Target sequence, a thioredoxin from flowering plants (Mesangiospermae): MLVEVRMMGVLVSSPTTLVGQDLSMVVDFTASWCPPCRLIAPFLAELAKKLPQVIFVKVDVDELKQVASDWAIEAMPTFKFLREGKIIDTVVGAKKEELEATIAKHVSTA

Starting sequence of the 71-residue minibinder: DKIEELRKQASELKKRAEELKKEYPKYAKLLERAIKNIEELLKEKDEKKMKIDLIGYTLYYKAIEYIVKNQ

Computed backbone of the complex, before any changes:
Amino acid sequence: MLVEVRMMGVLVSSPTTLVGQDLSMVVDFTASWCPPCRLIAPFLAELAKKLPQVIFVKVDVDELKQVASDWAIEAMPTFKFLREGKIIDTVVGAKKEELEATIAKHVSTA
Amino acid sequence: DKIEELRKQASELKKRAEELKKEYPKYAKLLERAIKNIEELLKEKDEKKMKIDLIGYTLYYKAIEYIVKNQ
Repeated sequence: MLVEVRMMGVLVSSPTTLVGQDLSMVVDFTASWCPPCRLIAPFLAELAKKLPQVIFVKVDVDELKQVASDWAIEAMPTFKFLREGKIIDTVVGAKKEELEATIAKHVSTA
Repeated sequence: DKIEELRKQASELKKRAEELKKEYPKYAKLLERAIKNIEELLKEKDEKKMKIDLIGYTLYYKAIEYIVKNQ
């Protein structure tokens, strides 16, 4: 059952910001055999420090094969952007500038 | 057939979210919103759309669960 599936990690610099209403989530679909995934990991950690309102989640595609298939994950890393659990955008590949721009696009400034 | 299995999973997710809300009342508003979204999902009739949305809500819930339990 999906609720029992393990995620590899969650990065949030300030958990108390979860009391706010405008939580954005970035899901990093990754694999242990993926060098670009390892190379971008420090950059994601720094983004989490700068963006306390954003939840960063890491999912291993080999542990969640059906999820990866259902969400059409064909390359790693793939970043799915969620708002309240709904997919609102996708970035394919370890593209630091595109990742930052897409996060900025969807993070609430209101 | 398959949509009934998805409804069972969504109901279990809702049950877990309600239990977490009781245990961590500081996060009640966040969890109430998650529960409301799952309740709307239970009305979904399109199996494919329900499957996609259930995955997103499950990941969202599990991220919250992880954060509140490791605060």

The site combines a nonpolar surface, including target Met25, Val27, Val67 and Trp71, with the charged Asp70, Glu84 and Lys86. The binder's third helix makes most of the contacts, while its first helix meets the target's N-terminal segment and its second lies near target Gln21 and Leu23. All structures and outcomes, whether gains, losses or ties, are computed rather than measured. Substitutions are always in the binder, and each candidate is compared with the incumbent, the best design so far.

## Candidate 1

Lysine 51 and leucine 59, both in helix 3, change to valine. The lysine rests against target Asp70, and the leucine against target Met7, Val27 and Trp71. Predicted binding is greatly reduced. The binder shifts, and although Val51 still meets Asp70, Val59 retains only Met7. Valine may be too short at position 59.

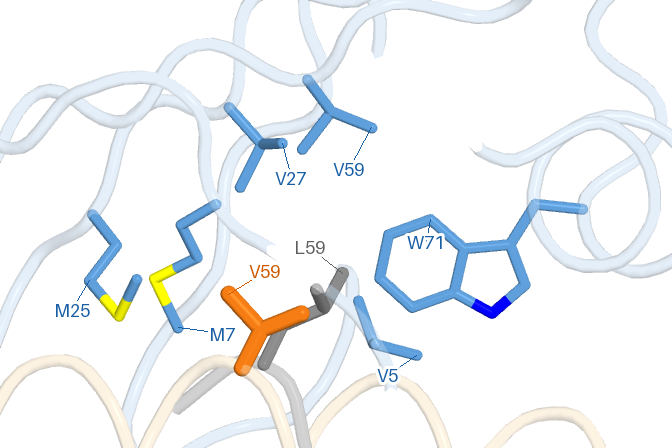
Leucine 59 to valine near target Met7, Val27 and Trp71, with the old side chain gray, the new one orange and target residues blue. Each close-up shows one of several predicted models, with close polar atoms joined by dashes; the text follows the consensus of the predictions, so the two can differ.

## Candidate 2

Glutamate 12 changes to leucine in helix 1, and aspartate 53 to tyrosine in helix 3. The glutamate grazes target Val3, while the aspartate forms a salt bridge with target Lys86. This candidate ranks worse. Leu12 settles against Val3, but Tyr53 only brushes target Gly85, suggesting that the added packing cannot repay the lost charge pair.

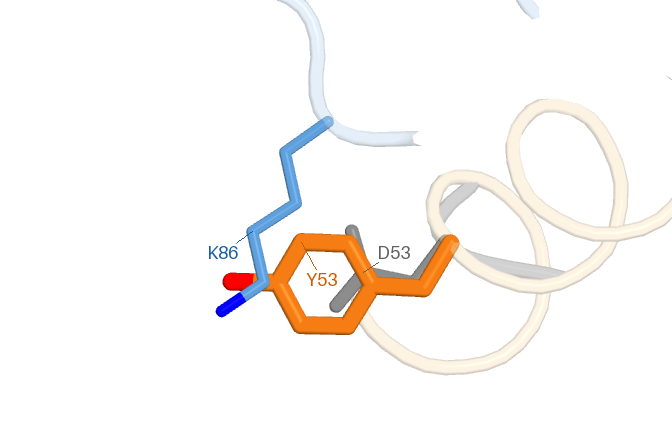
Aspartate 53 to tyrosine beside target Lys86.

## Candidate 3

Arginine 33 to leucine, in helix 2, accompanies leucine 59 to tyrosine. The arginine pairs with target Glu84 and hydrogen-bonds to the backbone of target Gln21, and Leu59 contacts target Met7, Val27 and Trp71. The result ranks far worse. No reliable binding geometry emerges, so burial of a hydroxyl and loss of the arginine's bonds are only possible explanations.

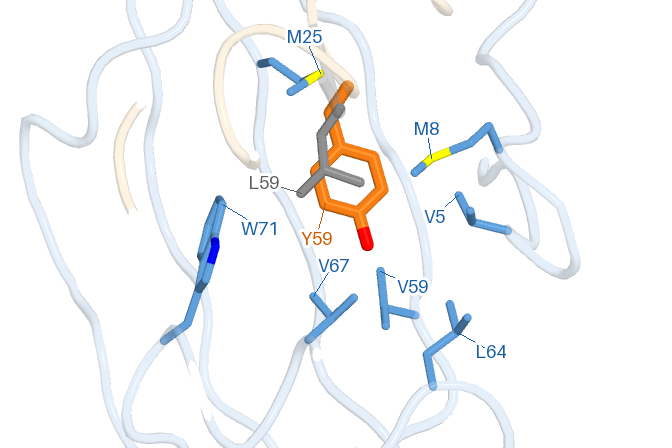
Leucine 59 to tyrosine among target Met25, Val67 and Trp71.

## Candidate 4

The substitutions are glutamate 4 to lysine and lysine 62 to valine. Glu4, in helix 1, has no stable partner on the target. Lys62, in helix 3, touches target Val3 and Met7 and hydrogen-bonds to the Val3 backbone. Predicted binding is improved, and both substitutions are carried forward. In a shifted pose, Val62 meets target Val5, while binder Leu13 and Leu54 gain target Leu2 and Met1, respectively. Nonpolar packing along this segment plausibly helps, although a contribution from Lys4, still without steady contact, cannot be excluded.

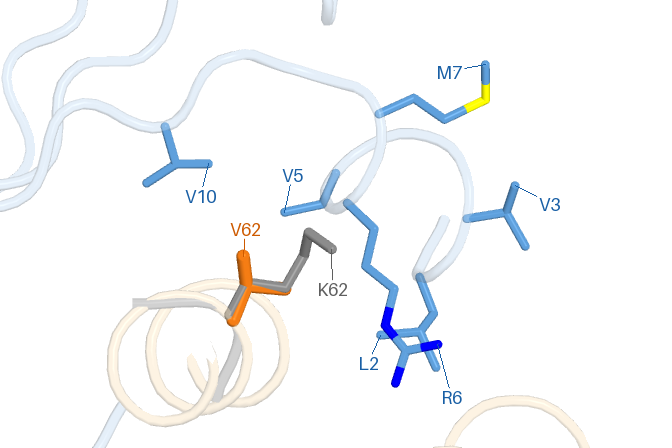
Lysine 62 to valine near target Val3, Val5 and Met7.

## Candidate 5

Asparagine 37 changes to arginine in helix 2, and valine 68 to isoleucine in helix 3. The originals only skim target Glu84 and Leu18, respectively. The pair ranks worse than the new incumbent. Arg37 gains a salt bridge to Glu84, but Ile68 finds no steady partner, and packing on target Met1, Gln21 and Met25 is diminished. These losses may outweigh the bridge.

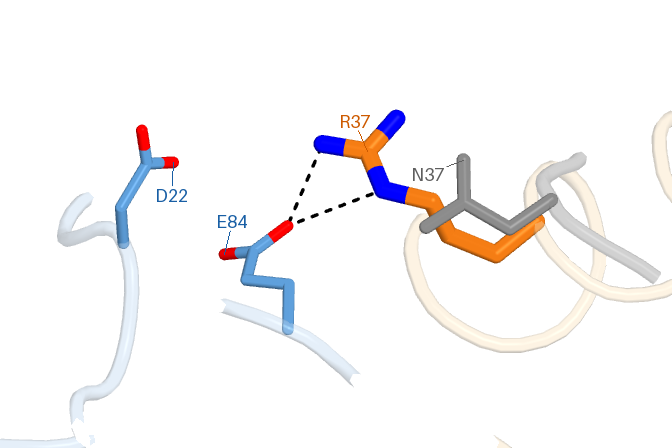
Asparagine 37 to arginine near target Asp22 and Glu84.

## Candidate 6

Glutamate 12, which grazes target Leu2, changes to aspartate, and leucine 59, now against target Val27 and Trp71, to phenylalanine. Predicted binding is reduced. Asp12 has no lasting contact, whereas Phe59 adds target Val5, Phe29, Val59 and Val67. Binder Leu13 loses target Leu2, so accommodating the ring may carry a cost elsewhere.

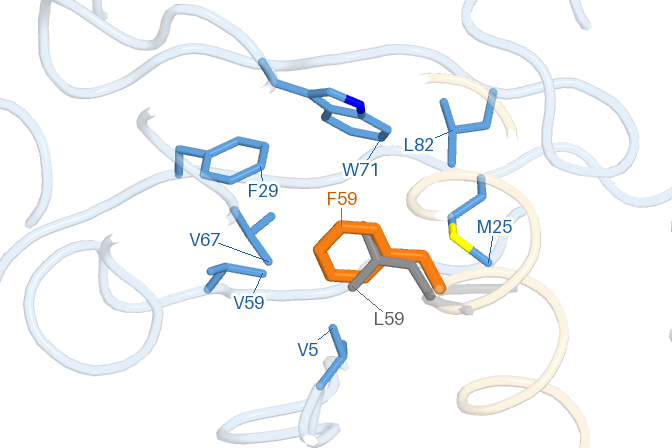
Leucine 59 to phenylalanine among target Val5, Phe29, Val67 and Trp71.

## Candidate 7

Arginine 33 to proline is combined with leucine 59 to isoleucine. The arginine engages target Gln21 and Glu84, and the leucine target Val27 and Trp71. The combination ranks worse. Pro33 touches Glu84 without a charge pair, Ile59 keeps only Trp71, and the bridge from binder Asp53 to target Lys86 disappears. Lost salt bridges and proline's tendency to disturb helices could both contribute.

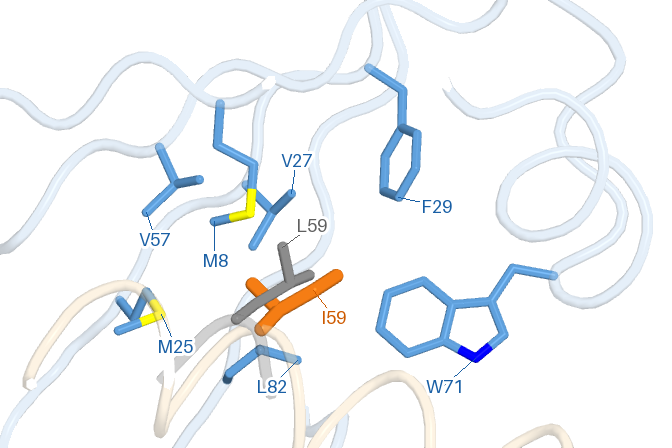
Leucine 59 to isoleucine near target Val27 and Trp71.

## Candidate 8

In helix 3, isoleucine 52 changes to phenylalanine and isoleucine 67 to leucine. The first contacts target Trp71, partly through a backbone hydrogen bond, and the second touches target Val12, Pro15, Leu18 and Ile55. Predicted binding is essentially unchanged, and the incumbent stays. Phe52 preserves the Trp71 interactions and adds target Ile87, while Leu67 gives up Pro15 and Leu18. Gains and losses may cancel.

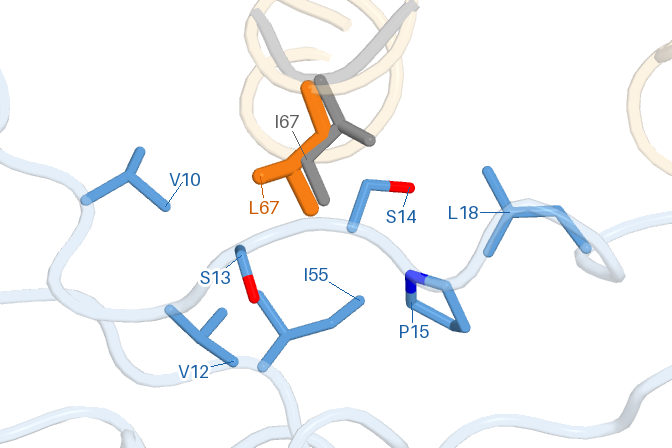
Isoleucine 67 to leucine near target Val12, Pro15, Leu18 and Ile55.

## Candidate 9

Arginine 16 changes to glutamate in helix 1, and tyrosine 66 to phenylalanine in helix 3. The arginine lies near the like-charged target Arg6, and the tyrosine rests on target Val12. This candidate ranks better and becomes the incumbent. Glu16 forms a salt bridge with Arg6 and touches target Leu2, while Phe66 keeps Val12. Turning repulsion into attraction is a likely benefit, though the two substitutions are not tested separately.

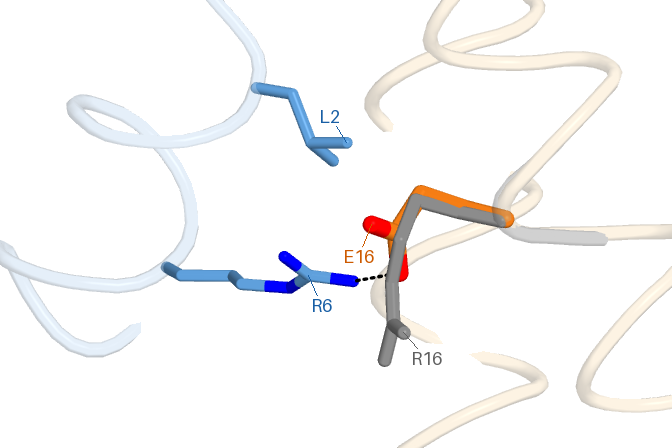
Arginine 16 to glutamate beside target Leu2 and Arg6.

## Candidate 10

Glutamate 16 returns to arginine, and leucine 59 changes to valine. In the incumbent, the glutamate engages target Leu2 and Arg6, and the leucine target Trp71. A large reduction in predicted binding follows. Arg16 keeps Leu2 but loses the bridge, Val59 makes only glancing contacts, and binder Asp53 separates from target Lys86. Both substitutions may hurt, consistent with candidates 1 and 9.

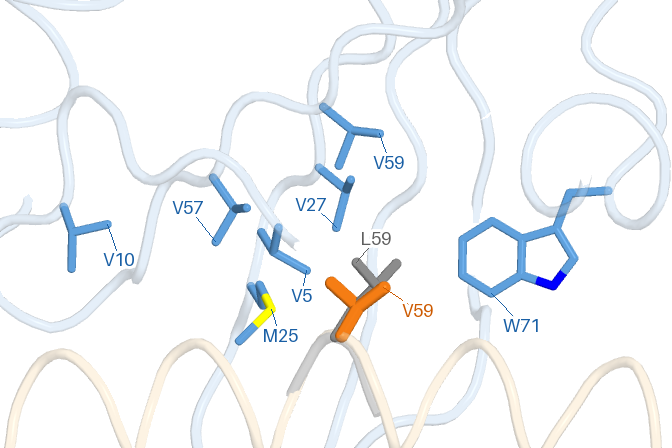
Leucine 59 to valine among target Val5, Met25, Val27 and Trp71.

## Candidate 11

Leucine 30 changes to valine in helix 2, and isoleucine 64 to leucine in helix 3. Leu30 lies against target Leu18 and Leu23, while Ile64 scarcely reaches Leu18. The ranking is about the same, and neither is retained. Val30 only brushes Leu23, but Leu64 now sits against Leu18, perhaps compensating.

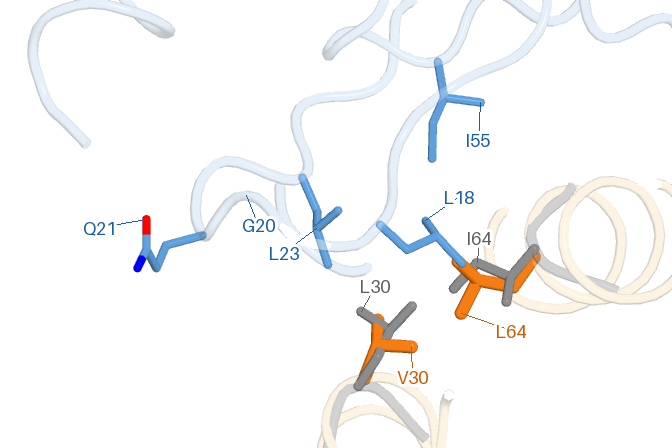
Leucine 30 to valine and isoleucine 64 to leucine near target Leu18 and Leu23.

## Candidate 12

Leucine 30 to valine now accompanies lysine 51 to arginine. The leucine contacts target Leu18 and Leu23, and the lysine target Asp70. With predicted binding roughly unchanged, the incumbent stands. Val30 merely grazes Leu18, and Arg51 preserves both the charge and the Asp70 contact. Close packing from position 30 therefore seems dispensable even without Leu64.

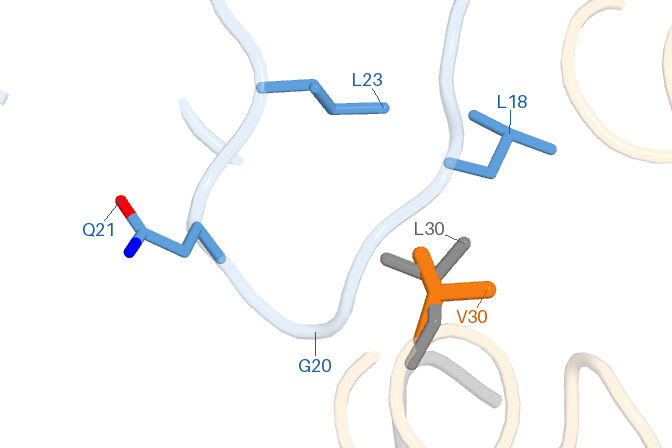
Leucine 30 to valine near target Leu18 and Leu23.

## Candidate 13

Leucine 30, against target Leu18 and Leu23, changes to methionine. Tyrosine 60, which reaches from helix 3 to target Met25, Glu84 and Gly85, changes to asparagine. The candidate ranks about level and is not adopted. Met30 keeps both partners, while Asn60 loses Met25. New contacts with target Met8 and the Glu84 backbone may offset the missing ring.

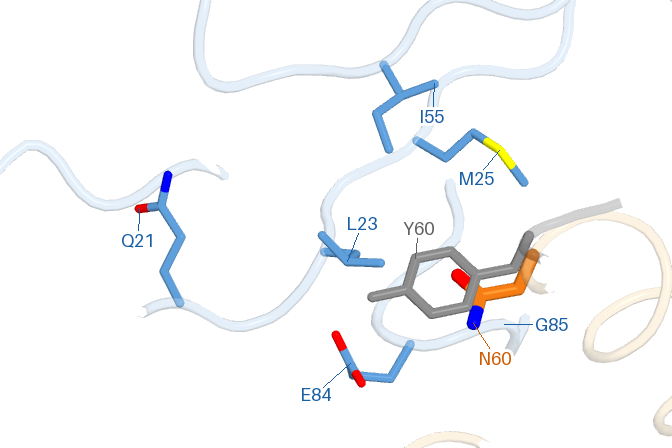
Tyrosine 60 to asparagine near target Met25, Glu84 and Gly85.

## Candidate 14

Tyrosine 27 to lysine, in a loop, is paired with valine 68 to isoleucine. The tyrosine leans on target Leu18, which the valine just brushes. Predicted binding is reduced. Neither replacement holds a steady target contact. Lost packing on Leu18 is a plausible cause, but Ile68, shared with candidate 5, may carry its own cost.

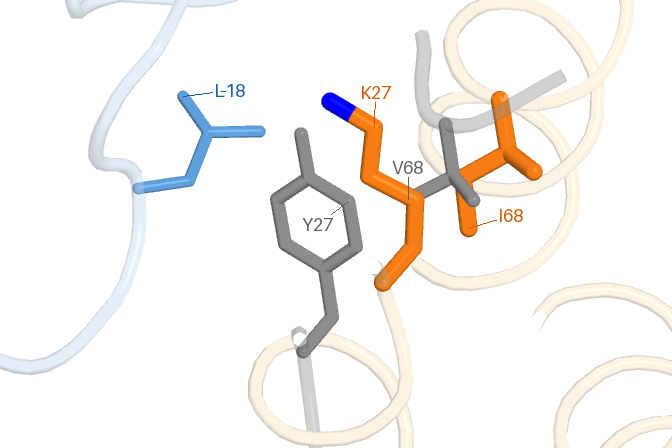
Tyrosine 27 to lysine and valine 68 to isoleucine around target Leu18.

## Candidate 15

Leucine 13, which touches target Leu2 from helix 1, changes to asparagine, and tyrosine 60, against target Met25, Glu84 and Gly85, to phenylalanine. This design ranks far worse. Both positions keep their partners, so their contacts do not explain the drop. Binder Tyr27 and Leu30 do lose target Leu18, and polar asparagine may suit neither the helix nor its nonpolar neighbor.

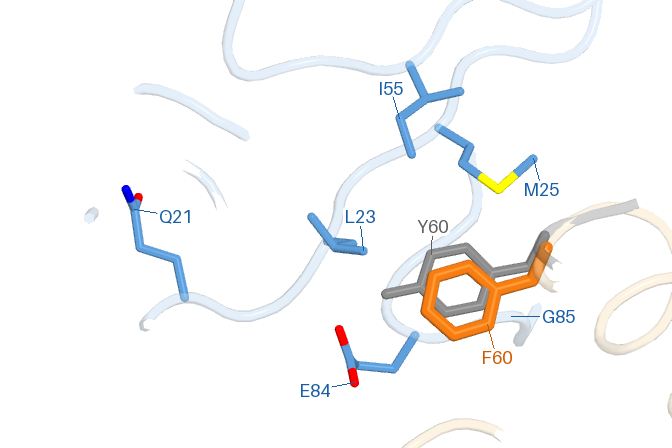
Tyrosine 60 to phenylalanine near target Leu23, Met25, Glu84 and Gly85.

## Candidate 16

Isoleucine 52 changes to valine and leucine 59 to lysine. Both original residues contact target Trp71. Predicted binding is sharply reduced. The binder cannot be placed with confidence, so its new contacts are unknown. Introducing a charge into nonpolar surroundings is a likely penalty, although the shorter Val52 may also matter.

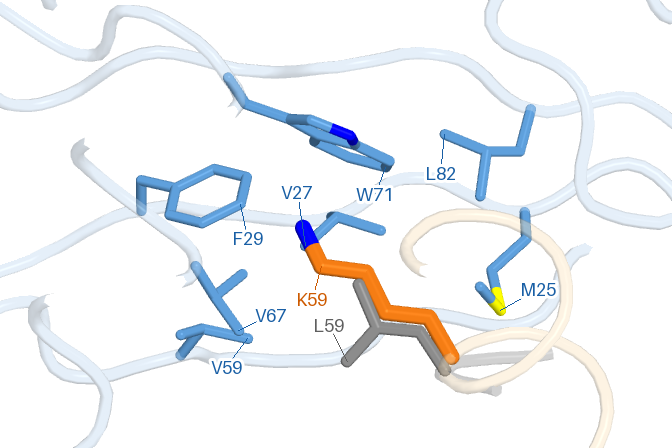
Leucine 59 to lysine, laid onto the incumbent's pose, among target Met25, Val27, Phe29 and Trp71.

## The resulting design

Candidate 9 is the best overall. It ranks better than the start, has a confidently predicted interface, and carries glutamate 4 to lysine, arginine 16 to glutamate, lysine 62 to valine and tyrosine 66 to phenylalanine.

Its sequence is: DKIKELRKQASELKKEAEELKKEYPKYAKLLERAIKNIEELLKEKDEKKMKIDLIGYTLYYVAIEFIVKNQ

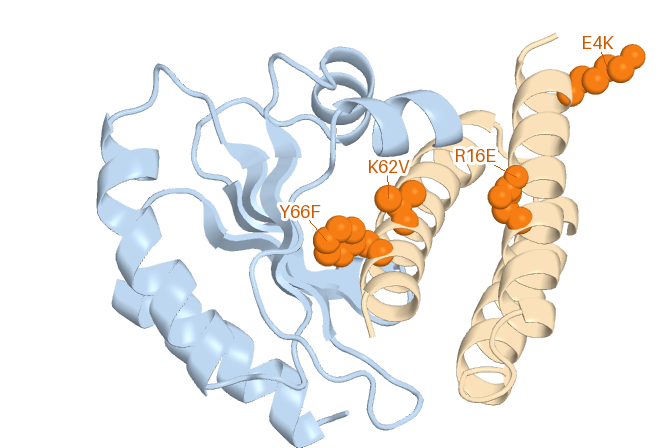
The whole final complex, with the target pale blue, the binder pale orange and side chains that differ from the start as orange spheres.

The predictions favor a nonpolar face on helix 3, with binder Ile52, Ile55 and Leu59 around target Trp71, and binder Phe66 and Ile67 against target Val12. Along the target's N-terminal segment they favor nonpolar Leu13 and Val62 on the binder. Complementary charges flank this packing: binder Glu16 and Glu65 pair with target Arg6, binder Arg33 with target Glu84, and binder Asp53 with target Lys86.

Because substitutions come in pairs, individual preferences remain inferences. The most consistent is for leucine at binder position 59, where every candidate with a beta-branched, aromatic or charged replacement ranks worse. Position 30 appears tolerant of valine or methionine, and position 51 of arginine. The predictions argue against breaking the flanking salt bridges, facing target Arg6 with a positive charge, or replacing binder Leu13 with asparagine or Tyr27 with lysine. Additional contacts alone do not ensure improved predicted binding.